Side-chain variants of a minibinder against a Pseudomonadota toxin

The target is a toxin from Pseudomonadota, or possibly one domain of it: MSVIQRTAQAEQDLIEIWIYIAQDNPVAADRVLDDIEDRFHALADNPLMGRSRPDIAPELRYFTAGSYLILYRTLFNGVQIVRVVHGARDLPHLF

The starting design is a 63-residue minibinder: REARIERAEELYPQFLEILERHRRARLAAGEESPEAVNRLMQELFERAFERYFRAYEAALAEQ

Modelled complex:
Amino acid sequence: MSVIQRTAQAEQDLIEIWIYIAQDNPVAADRVLDDIEDRFHALADNPLMGRSRPDIAPELRYFTAGSYLILYRTLFNGVQIVRVVHGARDLPHLF
Amino acid sequence: REARIERAEELYPQFLEILERHRRARLAAGEESPEAVNRLMQELFERAFERYFRAYEAALAEQ
């Protein structure tokens, strides 16, 4: 079985995304977070599908979910979600 | 644990305020029955709570 591990920062990122969107539309917030979490499952089943960015951090990869980037590392049995950020932020400043 | 707990403490009141604000706005608009509005708000609360705040509730209760 594939594993989805979330760092403390990733957990905080998800809550903050929900809060941000829900200011205007709580139903939309649920939908966006559902889409992001569906991507977690896809990544856990195929950890190499994201783009590799070892220039930022060892084993770092990213994949998109709508307007968000999912930053993750591969594990031997799944993925570790490191951060979830909006758009093309300055990724090195996140590490 | 402190940074995670501190963030949850900051965000949980906002989470509750957002849902209560939307509940009141929908009730004030008068286009949906109170029962339908309350059901929607409860469903939104339960989904978000389970996903994001359940672990932090135990930490908040220790205060």

All structures and binding effects here are computed rather than measured, and may be mistaken. Target residues are always identified as such, and all others belong to the binder.

The starting design lays two helices against a mostly helical surface. On helix 1, L11, F15, I18 and L19 cover a hydrophobic patch around target I15, W18 and I19. Flanking them, R7 forms a salt bridge with target E16, R21 hydrogen-bonds to target Q23, and H22 rests on target P26. Helix 2 brings A48, Y52 and F53 to the same patch, while R47 and R51 pair with an acidic stretch formed by target D30, D34 and E37. Each trial is compared with the parent sequence, the best design up to that point.

1. Mutating A to I at position 8 and A to L at position 58 is predicted to be beneficial. Neither alanine has a steady contact, nor does I8, but L58 reaches target A8 and E11. Y52 meanwhile leaves target L33. The longer leucine plausibly extends the interface, although its effect cannot be separated from that of I8. Both mutations enter the parent sequence.

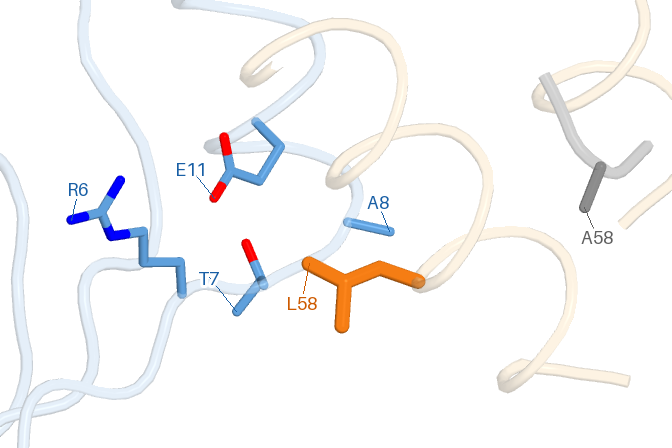
A to L at position 58, with the old binder laid onto the new pose, the old side chain gray, the new one orange, and target R6, T7, A8 and E11 blue. Throughout, dashed lines are the polar contacts of just the one model drawn; the text counts only contacts that most of the models share.

2. With H to Y at position 22, the design scores far below the parent sequence. H22 hydrogen-bonds to the backbone of target A22 and Q23 and touches target P26. Tyrosine lies instead against target I19, Y20 and Q23, and the binder shifts. That rearrangement may matter more than the loss of the hydrogen bonds.

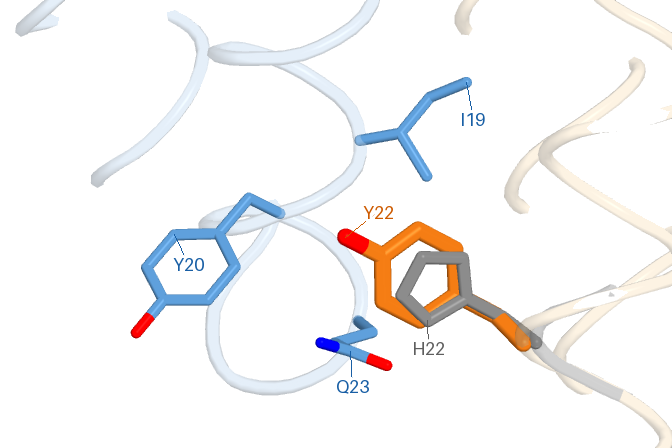
H to Y at position 22 near target I19, Y20 and Q23, with the old binder laid onto the new pose.

3. Changing R to W at position 4 and R to Y at position 54 makes the modelled interaction weaker. R4 lies along target A8 and Q9 and hydrogen-bonds to target Q9 and Q12, whereas tryptophan only grazes the latter. Y54 gives up salt bridges to target E11 and E37 and finds no stable partner. Lost polar contacts may be responsible, but neither mutation can be singled out.

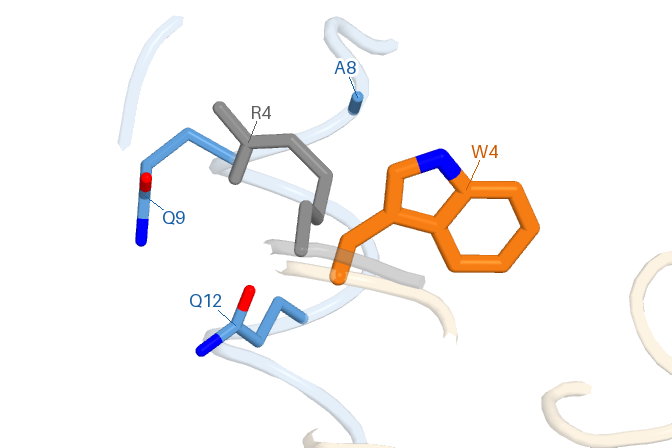
R to W at position 4, with target A8, Q9 and Q12.

4. The mutation R to I at position 26 is predicted to be strongly deleterious. R26 only brushes target V27, yet the variant cannot be placed reliably on the target. So slight a contact does not explain the result.

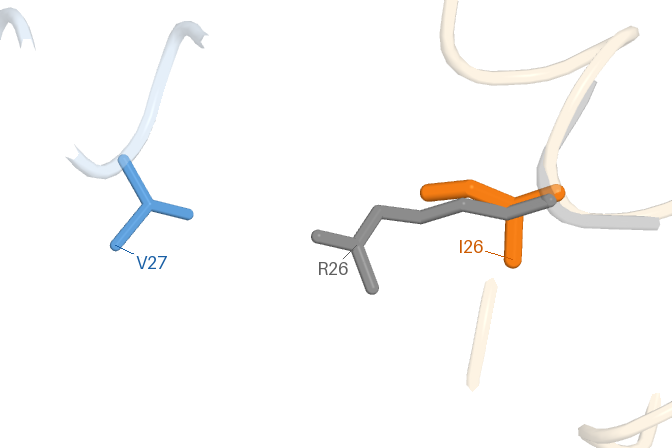
R to I at position 26, with target V27.

5. With Y to F at position 52, the modelled interaction gets stronger. Tyrosine makes only glancing contact with target I15, while phenylalanine settles against it. Elsewhere, R7 gains target Q12 and F15 loses target I19. Removing the hydroxyl probably suits the ring to these nonpolar surroundings. F52 is carried forward.

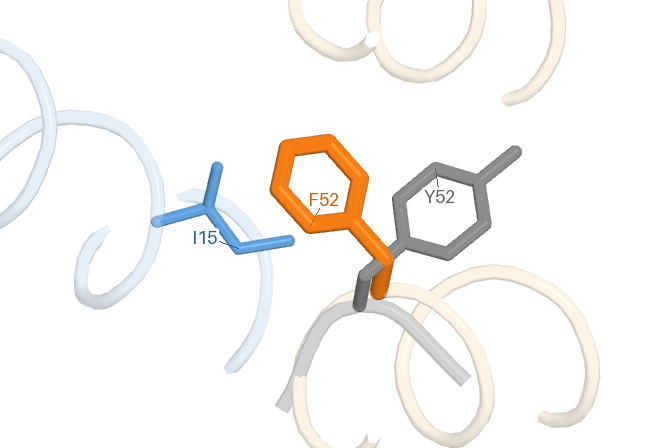
Y to F at position 52, with target I15.

6. Combining R to I at position 26 with R to Y at position 54 is predicted to be neutral. I26 makes no lasting contact. Y54 still touches target E11, losing the salt bridge but also removing a positive charge near target R6, effects that may offset each other. The contacts do not explain why I26 is tolerated here and not in trial 4. Neither mutation is kept.

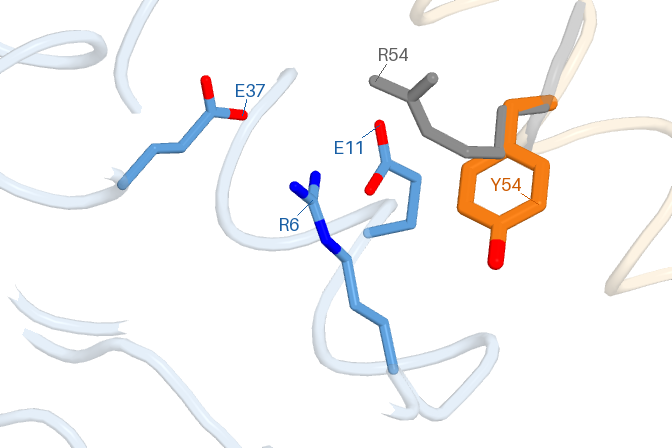
R to Y at position 54, with target R6, E11 and E37.

7. The variant with A to G at position 48 scores above the parent sequence. The alanine methyl touches target W18, while glycine has no steady contact. H22 gains hydrogen bonds to the backbone of target A22 and Q23, as does E62 to that of target A8, though R51 loses its bridge to target E37. Making room beside the bulky tryptophan may let the binder seat better. G48 is retained.

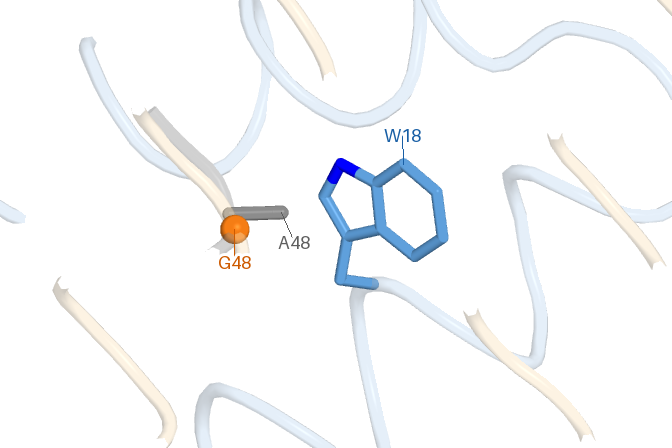
A to G at position 48, with target W18.

8. Changing E to D at position 57 leaves the modelled interaction about the same. Neither residue engages the target, and the charge is conserved, which probably explains the indifference. E57 stays.

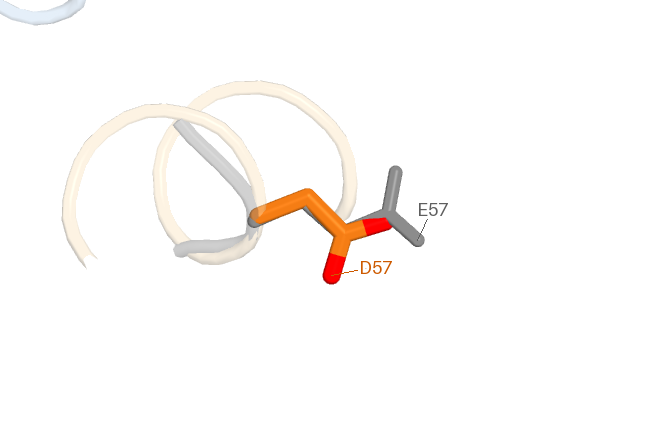
E to D at position 57, with no target residue near enough to be drawn.

9. Together, R to W at position 51 and E to I at position 62 are predicted to be strongly deleterious. W51 keeps the arginine's contacts with target I15 and L33 and adds target W18, but cannot form the salt bridge to target D30. I62 loses the hydrogen bond to the backbone of target A8 and scarcely reaches that residue. Extra nonpolar contact apparently fails to repay the polar losses, though either mutation could dominate.

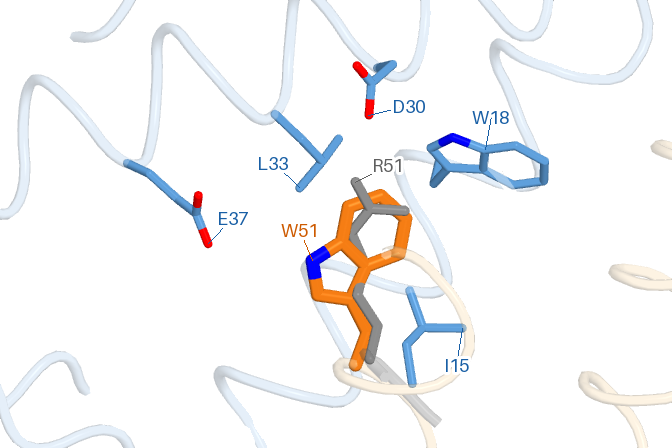
R to W at position 51, with target I15, W18, D30, L33 and E37.

10. With I to N at position 18 and L to Y at position 58, the modelled interaction gets much weaker. I18 spans target W18, I19, A22 and Q23, but asparagine retains only target A22, and neighbouring R21 and H22 lose hydrogen bonds. Y58 keeps the leucine's partners and adds target R6. A polar residue in the hydrophobic patch is the likelier cause, although the trial does not isolate it.

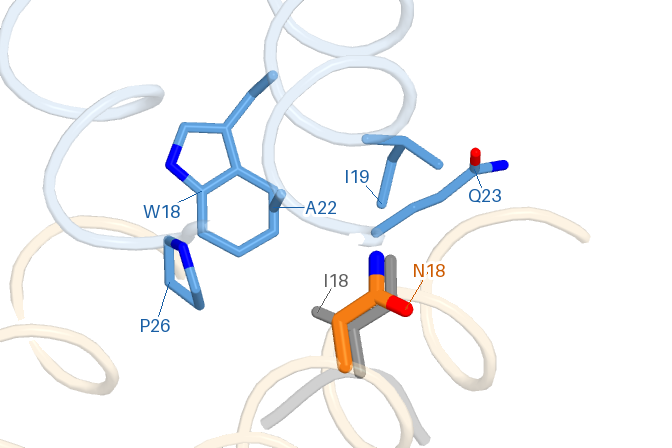
I to N at position 18, with target W18, I19, A22, Q23 and P26.

11. The single mutation R to S at position 51 scores far below the parent sequence. Serine still meets target I15 but reaches neither target L33 nor target D30, and L44 and E62 also lose contacts. Arginine seems to do two jobs here, laying its aliphatic stem on nonpolar residues while delivering a charge to the acidic stretch.

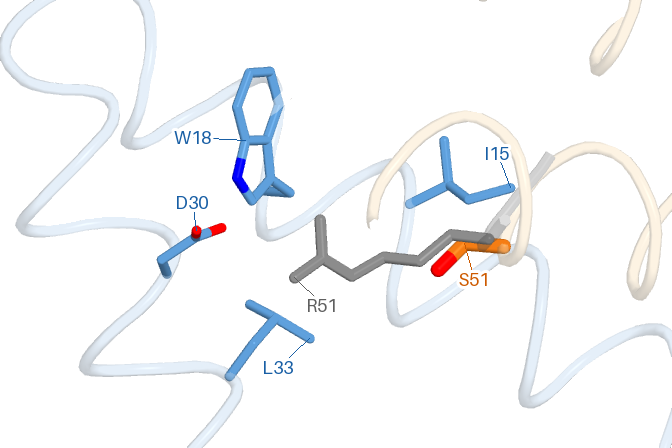
R to S at position 51, with target I15, W18, D30 and L33.

12. Mutating R to E at position 4 is predicted to be neutral. Close contact with target A8 and Q9, including a hydrogen bond, gives way to light touches on these and target Q12. Tolerance of a charge reversal suggests that these peripheral contacts contribute little. R4 remains.

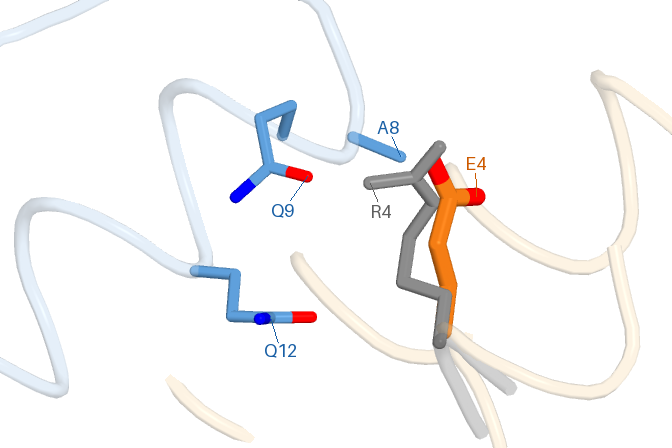
R to E at position 4, with target A8, Q9 and Q12.

13. With H to D at position 22, the design scores about level with the parent sequence and is not adopted. Aspartate stays on target P26 but loses target D24 and the hydrogen bonds to the target backbone, which therefore appear dispensable.

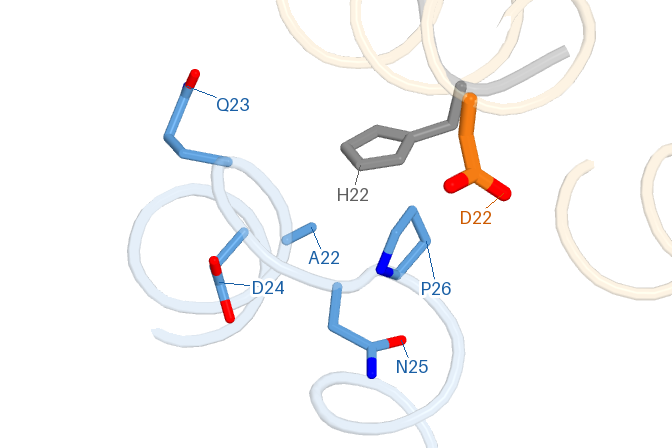
H to D at position 22, with target A22, Q23, D24 and P26.

14. Changing F to N at position 52 makes the modelled interaction much weaker. Asparagine still touches target I15 and even adds target W18, while I18 loses target W18 and R4 loses target Q9. A small polar amide is probably a poor substitute for a ring on this hydrophobic surface, since burying it costs hydrogen bonds to water.

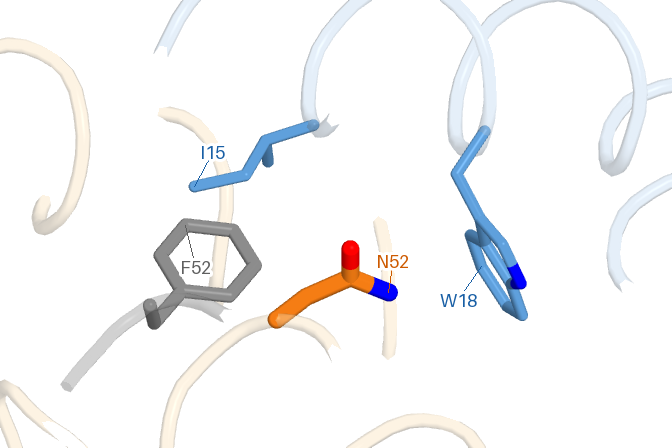
F to N at position 52, with target I15 and W18.

15. The mutation H to S at position 22 is predicted to be neutral. Serine lacks the histidine's hydrogen bonds to the target backbone and only skims target P26, again suggesting that this position supplies little of the predicted affinity. H22 is kept.

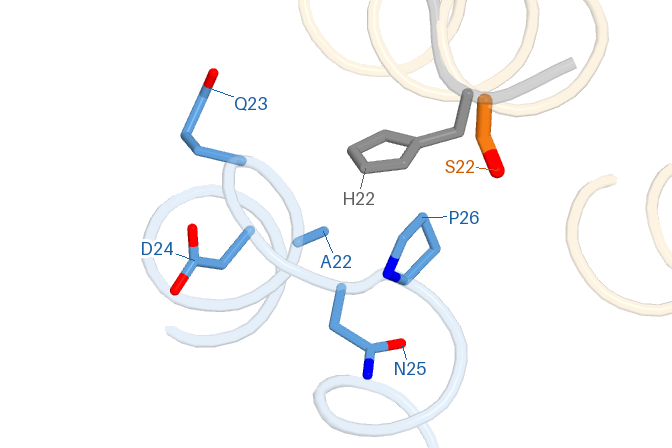
H to S at position 22, with target A22, Q23, D24 and P26.

16. The variant with F to I at position 15 scores about the same as the parent sequence. Isoleucine keeps the contact with target W18 and adds target I19. I8, Q14 and L19 gain contacts while R4, R7 and F52 lose some, so a branched hydrophobe seems to redistribute the packing without net benefit. F15 stays.

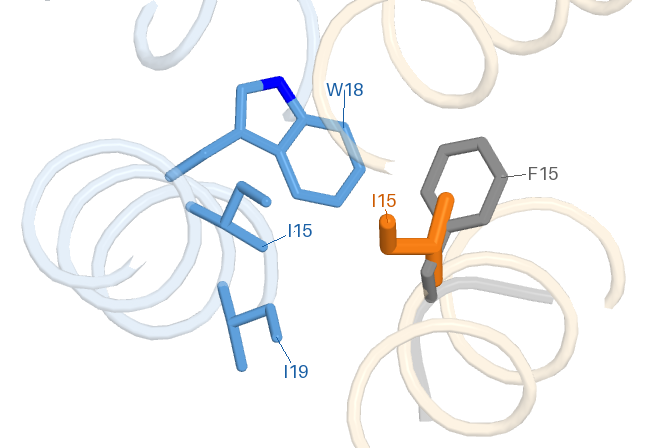
F to I at position 15, with target I15, W18 and I19.

17. Pairing R to E at position 4 with H to F at position 22 is predicted to be neutral. E4 again touches the target only lightly. F22 forgoes the hydrogen bonds and lies on target P26 and V27, so ring size alone is unlikely to explain the tyrosine result in trial 2. Neither mutation is adopted.

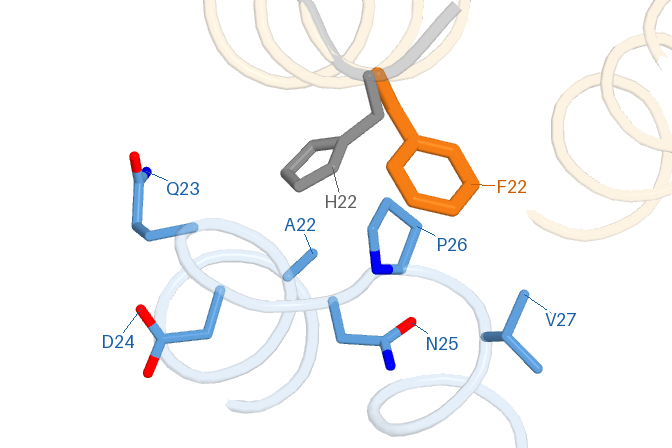
H to F at position 22, with target A22, Q23, P26 and V27.

The best design of the series comes from trial 7 and carries I8, G48, F52 and L58. It scores far above the starting design, and its interface is predicted with confidence: REARIERIEELYPQFLEILERHRRARLAAGEESPEAVNRLMQELFERGFERFFRAYELALAEQ

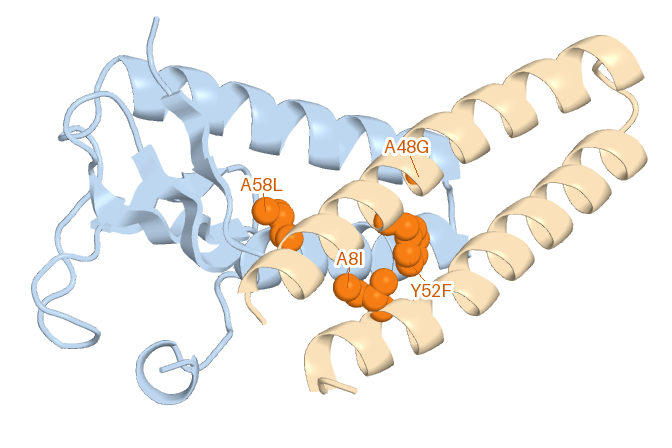
The whole final complex, with the target pale blue, the binder pale orange and the side chains that differ from the start as orange spheres.

The predictions favor a binder that covers target I15, W18 and I19 with nonpolar side chains: phenylalanine at position 52, phenylalanine or isoleucine at 15, and probably isoleucine at 18. Glycine is preferred to alanine at 48, beside target W18. Position 51 favors arginine, which links the hydrophobic patch to target D30, alongside the salt bridges of R47. Leucine at 58, introduced together with isoleucine at 8, extends the interface to target A8 and E11. Positions 4, 22 and 57 are more permissive. The changes to avoid are asparagine at 52, serine at 51 and tyrosine at 22. Asparagine at 18 and tryptophan at 4 or 51 are suspect on the evidence of paired mutations, and isoleucine at 26 is a risk that seems to depend on the rest of the sequence.